# Designing a minibinder for a thioesterase domain-containing protein

The target is a thioesterase domain-containing protein from Pseudomonadota.

Target sequence: MAVESCENRHARLRLDVDHTHLSPGGTVSRPTMMLLADTAVYAAILSTMGAVVLSVTTNLNINFLRKPEPHRSLFGESKLMKVGKRLIVGKVIIYSEHDQEPVAHATCKYSIPPEPISSQDRC

Starting binder: SIFPVDPEELIAAFEEMLKDEEGFTIEDFIKEMEDDDDNYNMNLNPDSPGYKKYQKAKAKSFIELLKNQ

Predicted complex (target, then binder):
Amino acid sequence: MAVESCENRHARLRLDVDHTHLSPGGTVSRPTMMLLADTAVYAAILSTMGAVVLSVTTNLNINFLRKPEPHRSLFGESKLMKVGKRLIVGKVIIYSEHDQEPVAHATCKYSIPPEPISSQDRC
Amino acid sequence: SIFPVDPEELIAAFEEMLKDEEGFTIEDFIKEMEDDDDNYNMNLNPDSPGYKKYQKAKAKSFIELLKNQ
Repeated sequence: MAVESCENRHARLRLDVDHTHLSPGGTVSRPTMMLLADTAVYAAILSTMGAVVLSVTTNLNINFLRKPEPHRSLFGESKLMKVGKRLIVGKVIIYSEHDQEPVAHATCKYSIPPEPISSQDRC
Repeated sequence: SIFPVDPEELIAAFEEMLKDEEGFTIEDFIKEMEDDDDNYNMNLNPDSPGYKKYQKAKAKSFIELLKNQ
């Protein structure tokens, strides 16, 4: 999976689907889509915070709207809805390549630990 | 790097979190999910074994993402 773009409170990830991402029935697995969504939110967190942050996922709620074609790339587009001291809330929309209709929609919550990993490493 | 952080430092932090733990995939965590459900709600309790396993699977995937930048 690769980062296509990231900026303040936004990220877009691409997943090039291969056989490891497929369920036994040959469809993109739901765990694959959940991981893409969670990672897309985390990429937006890193783009926003400007420091190394080991924030952790505490909740992921996902709606599976349409089954993506297994031979097309998936895109996770994330936006941070809230950036608090201890809580981050983000949303993700997953798209299939060449399809304008969403395949999934997720809300994700992250917890920020009280100890920032390291702010001194930037200088 | 496309992130405003040092990718080598971030990789090192994730590798420290993973030290000597057994491999685990997100599929192992969610294998009880029904195929025909159109919603899934995952709550991660820090005190449960499933929490630690999920965070490890995510860390491994994100390390690969950072290395491919």

All structures and binding effects here are computed, and however plausible they look, none has been measured.

## Arginine in place of Glu9, proline in place of Glu27, tyrosine in place of Asp35

The binder's Glu9 and Glu27 have no lasting target contact, while Asp35, in its second helix, hydrogen-bonds through its backbone to target Arg30. As long as these changes are included, the binder is predicted to track the starting design closely, and they are not kept. Arg9 and Pro27 stay clear of the target, and Tyr35 makes the same backbone bond, which probably explains the similar result.

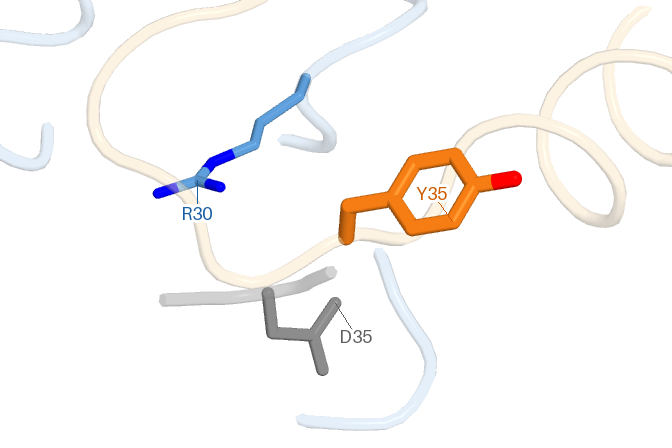
Tyrosine in place of Asp35 beside target Arg30, with the old side chain gray, the new one orange and target residues blue. Only one of the repeated predictions is pictured each time, with dashes for its possible hydrogen bonds; the discussion ignores those that don't recur across predictions.

## Methionine in place of Tyr54

Tyr54, in the binder's third helix, rests against target Asp38 and hydrogen-bonds to it. Relative to the starting design, methionine makes this a far better predicted binder, and it becomes the best design so far. The binder shifts its pose, and Met54 touches target Met34 and Leu60 as well as Asp38. A flexible, nonpolar chain seems to fit this largely hydrophobic spot well enough to outweigh the lost hydrogen bond.

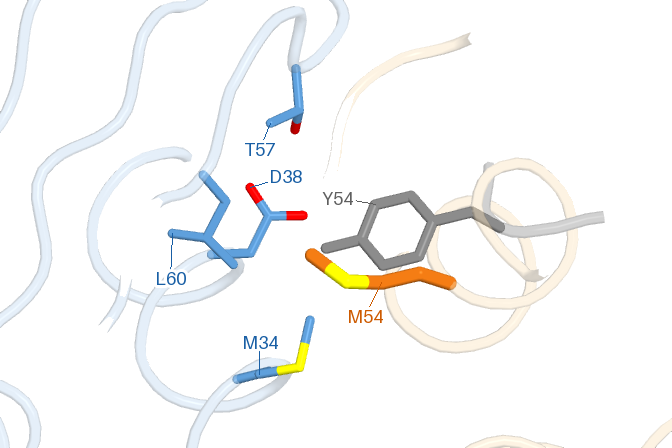
Methionine in place of Tyr54, with target Met34, Asp38, Thr57 and Leu60.

## Valine in place of Gln55, methionine in place of Ser61

In the third helix, Gln55 grazes target Asp38 and Thr57, and Ser61 grazes target Met1 and Leu35. The predicted verdict on this pair is impaired binding, so it is dropped. Met61 settles against Met1 and Leu35, but Val55 loses touch, and the binder's strand gives up two hydrogen bonds to the target backbone. Those losses may outweigh the added packing.

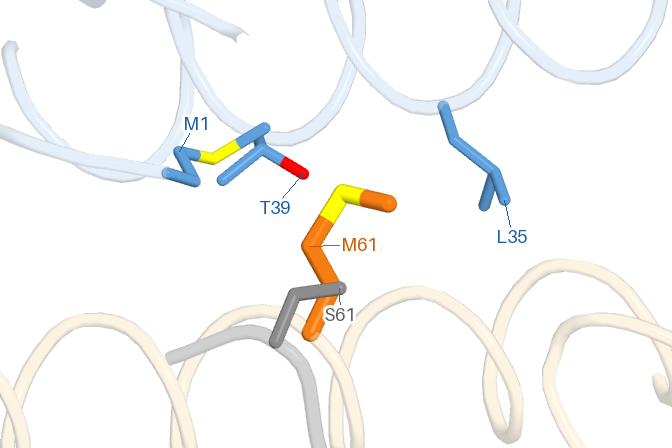
Methionine in place of Ser61, with target Met1, Leu35 and Thr39.

## Isoleucine in place of Glu34

Glu34, in the second helix, lies against target Ser23. The isoleucine variant is predicted to bind more weakly than the best design so far, and is set aside. Ile34 meets target Pro31 instead, and binder Asn43 loses its hydrogen bond to the backbone of target Leu60. A polar side chain may be the better neighbor for the serine hydroxyl.

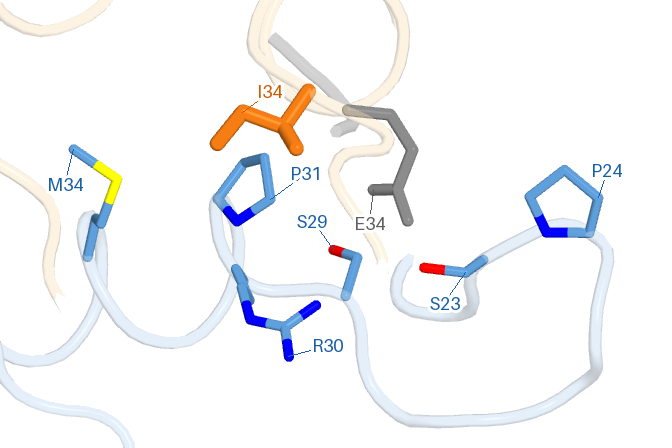
Isoleucine in place of Glu34, with target Ser23, Arg30 and Pro31.

## Alanine in place of Ile2, histidine in place of Phe3

In the binder's opening loop, Ile2 only brushes target Cys6, whereas Phe3 nestles among target Val3, Cys6, Ala43, Leu46 and Ser47. With these changes included, the binder is expected to fall far short of the best design so far, and neither is kept. Ala2 skims target Asn8 and Ser47, and His3 holds no stable contact. The likely cause is a polar ring abandoning a mostly nonpolar pocket, though alanine may contribute.

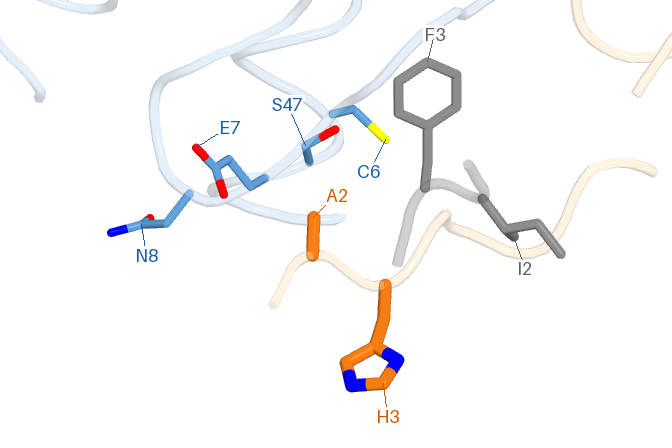
Alanine in place of Ile2 and histidine in place of Phe3, with target Cys6, Glu7, Asn8 and Ser47.

## Phenylalanine in place of Ile30, isoleucine in place of Met42

Ile30, in the second helix, touches target His21. Met42, on the binder's strand, contacts target Arg30, Met34 and Phe64 and pairs backbones with target Ile62. Relative to the best design so far, these changes make a much poorer predicted binder and are discarded. Phe30 spreads across target Thr20, His21, Pro31, Thr32 and Leu35. Ile42 retains only Met34 for packing and now pairs with target Leu60, suggesting a slipped strand that the ring's contacts cannot offset.

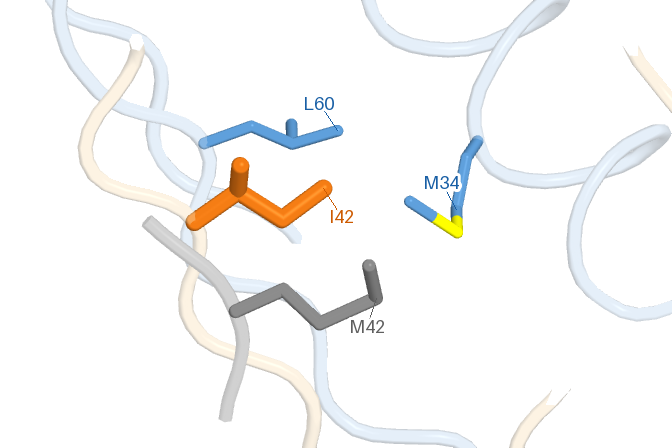
Isoleucine in place of Met42, with target Met34 and Leu60.

## Valine in place of Phe29, leucine in place of Ile30

Phe29, in the second helix, covers target Pro31 and Leu35, and Ile30 meets target His21. The computed verdict is severely impaired binding, and the pair is left behind. Val29 no longer reaches the target, Leu30 moves to Pro31, and the binder's strand loses contacts. Valine is probably too small to replace the ring, although the two effects cannot be separated.

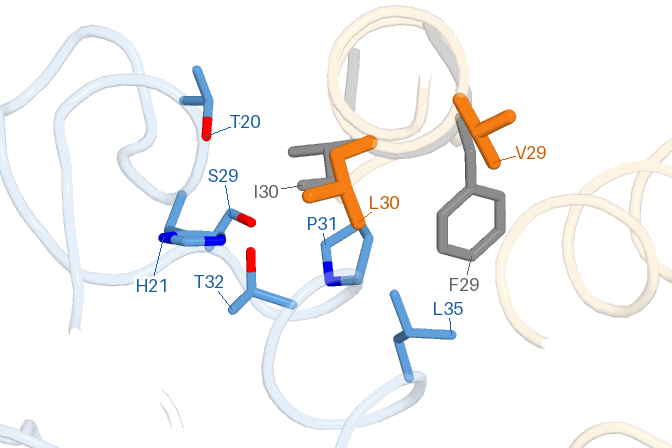
Valine in place of Phe29 and leucine in place of Ile30, with target His21, Pro31 and Leu35.

## Proline in place of Asp36

Asp36, at the end of the second helix, makes only glancing contact with target Arg30. The proline variant is expected to show weaker binding than the best design so far, and is not retained. Pro36 lies against target Arg30, Met34 and Phe64 and gains a backbone bond to Arg30. However, binder Asn39, Tyr40 and Asn41 each lose a hydrogen bond, so the rigid ring may misalign the loop leading into the strand.

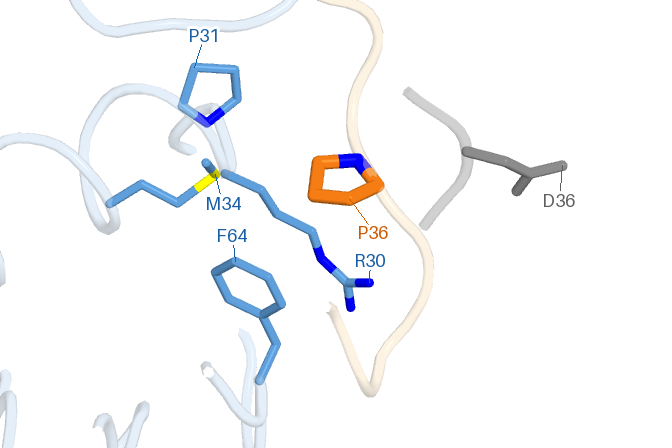
Proline in place of Asp36, with target Arg30, Pro31, Met34 and Phe64.

## Histidine in place of Phe3, proline in place of Glu34, phenylalanine in place of Met54

Phe3 fills the pocket around target Ala43 and Leu46, Glu34 touches target Ser23, and Met54 spans target Met34, Asp38 and Leu60. As long as all three changes are present, the binder is predicted to trail the best design so far by a wide margin, so none is carried forward. The pose shifts, His3 again disengages, Pro34 just brushes target Pro31, and Phe54 keeps only Asp38. Lost packing at several sites plausibly adds up.

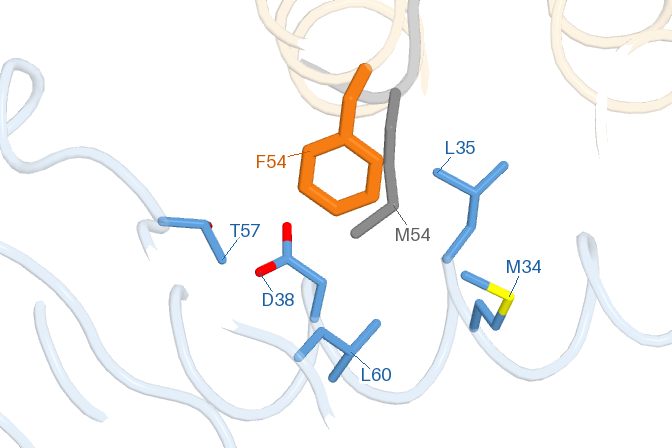
Phenylalanine in place of Met54, with target Met34, Asp38 and Leu60.

## Methionine in place of Phe62, isoleucine in place of Leu65

In the third helix, Phe62 contacts target Thr39, Tyr42, Ala43 and Leu46, and Leu65 contacts target Met1, Ala2 and Val3. Relative to the best design so far, the changes make a better predicted binder, and both are adopted. Met62 touches only Tyr42, while Ile65 keeps Met1 and Val3. The interface loses contacts, so they do not explain the gain.

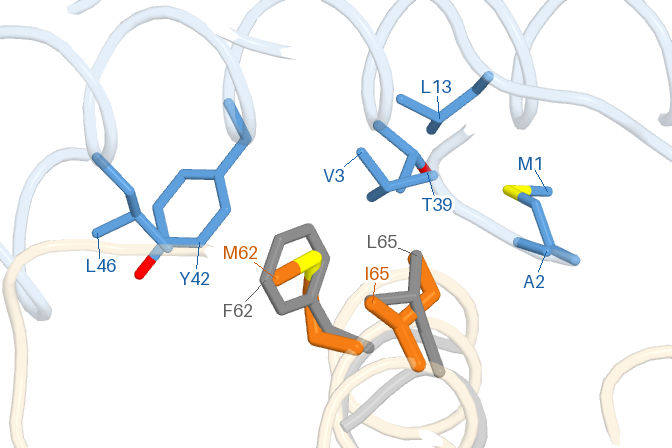
Methionine in place of Phe62 and isoleucine in place of Leu65, with target Met1, Val3, Tyr42 and Leu46.

## Isoleucine in place of Pro4, glycine in place of Met42

Pro4, in the opening loop, sits against target Ser47, and Met42 lies on target Arg30, Met34 and Phe64. The predicted verdict is an impaired binder, and both changes are dropped. Ile4 touches target Gly50 instead. Gly42 still pairs with target Ile62, but has no side chain to pack, and nearby hydrogen bonds disappear. Glycine's flexibility may loosen the strand.

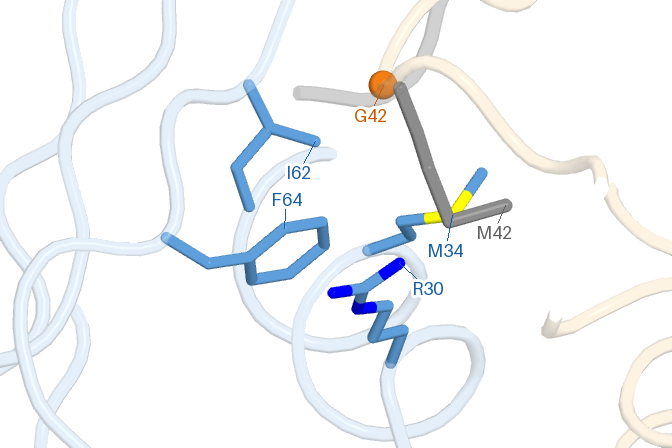
Glycine in place of Met42, with target Arg30, Met34, Ile62 and Phe64.

## Phenylalanine in place of Asp37, glutamine in place of Asn39, leucine in place of Tyr51

In the loop before the strand, Asp37 hydrogen-bonds to target Thr27, and both Asp37 and Asn39 make backbone bonds to target Arg30. Tyr51, in the third helix, touches target Thr57 and bonds to its backbone. This variant is predicted to bind more strongly than the best design so far, and takes its place. Phe37 packs against target Arg30, Pro31, Met34 and Phe64, Gln39 preserves the backbone bond, and Leu51 touches Thr57 and Thr58. Covering that mostly nonpolar patch may help, but no change is tested alone.

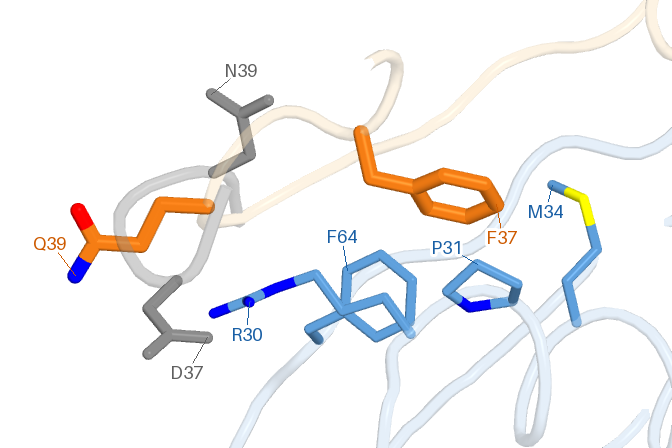
Phenylalanine in place of Asp37 and glutamine in place of Asn39, with target Arg30, Pro31, Met34 and Phe64.

## Aspartate in place of Glu64

Glu64, in the third helix, hydrogen-bonds to the backbone of target Met1. With aspartate included, the binder is expected to underperform the best design so far badly, and glutamate stays. Asp64 makes no lasting contact, and a few contacts elsewhere vanish too. The charge is unchanged, so shorter reach, or aspartate's poorer fit in helices, is the likely reason.

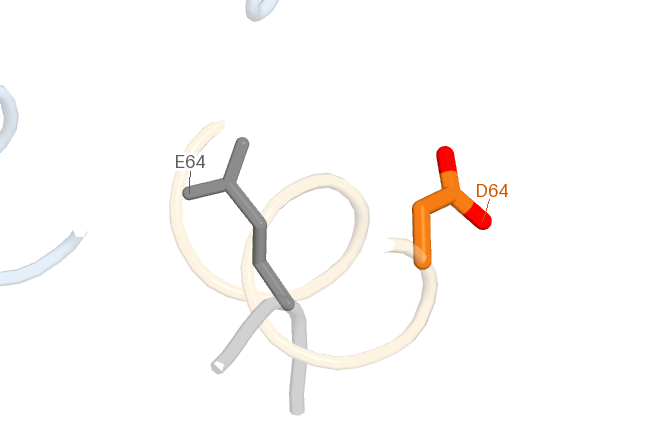
Aspartate in place of Glu64, with no target residue near enough to draw.

## Tyrosine in place of Pro4, asparagine in place of Gln39

Pro4 touches target Ser47, and the backbone of Gln39 bonds to target Arg30. Relative to the best design so far, these changes make a poorer predicted binder and are not kept. Tyr4 reaches target Ser47, Thr48 and Gly50, while Asn39 maintains the backbone bond. Proline's stiffness may matter more to the opening loop than extra contact.

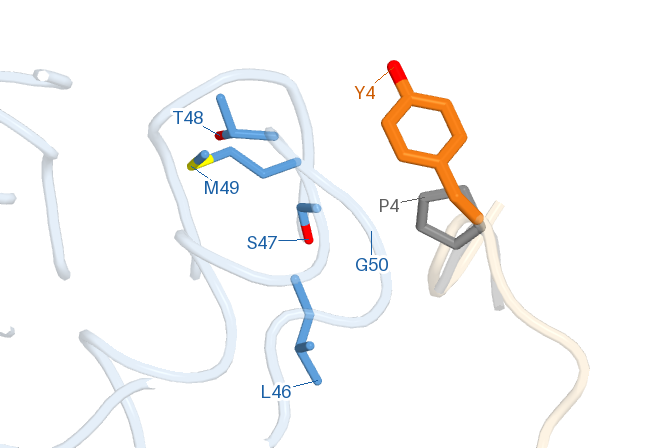
Tyrosine in place of Pro4, with target Ser47, Thr48 and Gly50.

## Tyrosine in place of Pro4, leucine in place of Ile30

Pro4 rests on target Ser47 and Ile30 on target His21. The computed verdict is impaired binding, so the pair is set aside. Tyr4 now hardly meets Ser47, while Leu30 adds target Pro31 and Thr32. Every design lacking Pro4 fares worse, consistent with a role in shaping the loop, though each also carries another change.

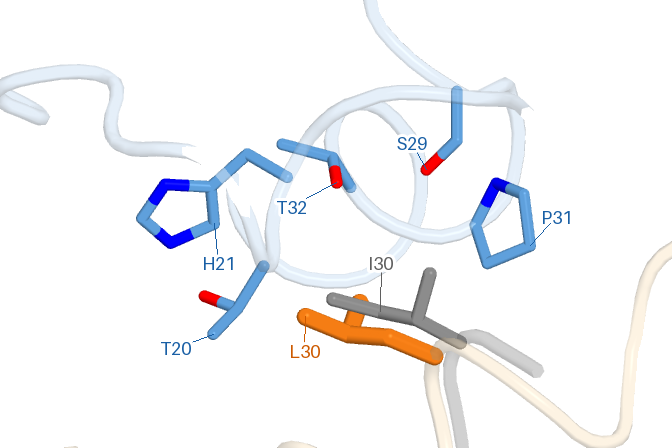
Leucine in place of Ile30, with target His21, Pro31 and Thr32.

## Glutamine in place of Ile30, tryptophan in place of Lys58, leucine in place of Ile65

Ile30 touches target His21 and Ile65 target Met1. Lys58, in the third helix, lies along target Asp38, Thr39 and Tyr42 and hydrogen-bonds to target Tyr110. This variant is expected to bind far more weakly than the best design so far, and is discarded. The complex is too uncertain to assign contacts. Tryptophan may crowd the space that holds a slender, positive lysine beside Asp38, but the other changes could share the blame.

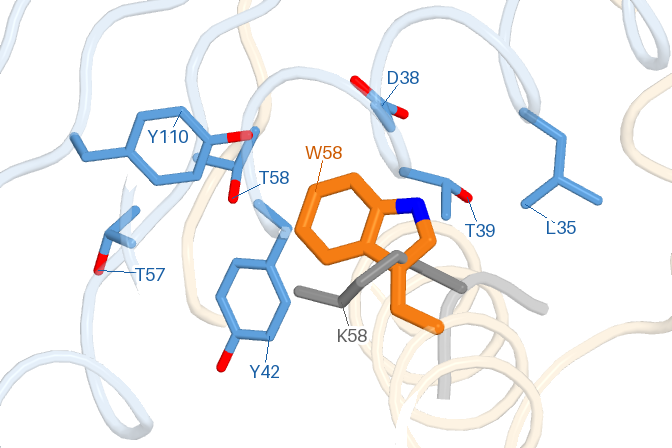
Tryptophan in place of Lys58, with target Asp38, Thr39, Tyr42 and Tyr110.

## What the predictions favor

The best design overall carries Phe37, Gln39, Leu51, Met54, Met62 and Ile65. It has a confidently modelled interface and is predicted to bind far better than the starting design.

Final binder: SIFPVDPEELIAAFEEMLKDEEGFTIEDFIKEMEDDFDQYNMNLNPDSPGLKKMQKAKAKSMIEILKNQ

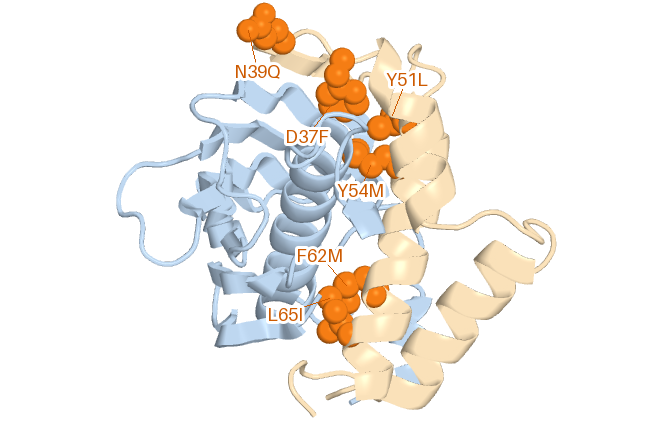
The final complex, with the target pale blue, the binder pale orange and side chains that differ from the start as orange spheres.

The predictions favor a binder whose residues 40 to 44 hydrogen-bond along the target strand from Asn59 to Phe64, with nonpolar packing around that pairing. The clearest single gain is flexible methionine at binder position 54, against target Met34, Asp38 and Leu60. Evidence from combined changes supports binder Phe3 near target Ala43 and Leu46, Phe29 over target Pro31 and Leu35, and Phe37 and Met42 around target Met34. It also supports keeping the binder's Pro4 and Ile30, and the Met62 and Ile65 pair.

Long polar side chains are favored at binder Glu34, facing target Ser23, and Glu64, reaching target Met1, and more tentatively at Lys58, beside target Asp38 and Tyr110. The predictions argue against shortening Glu64, putting proline at binder position 36, making position 3 polar or shrinking position 29. Extra packing is best avoided when it costs the binder's strand its hydrogen bonds.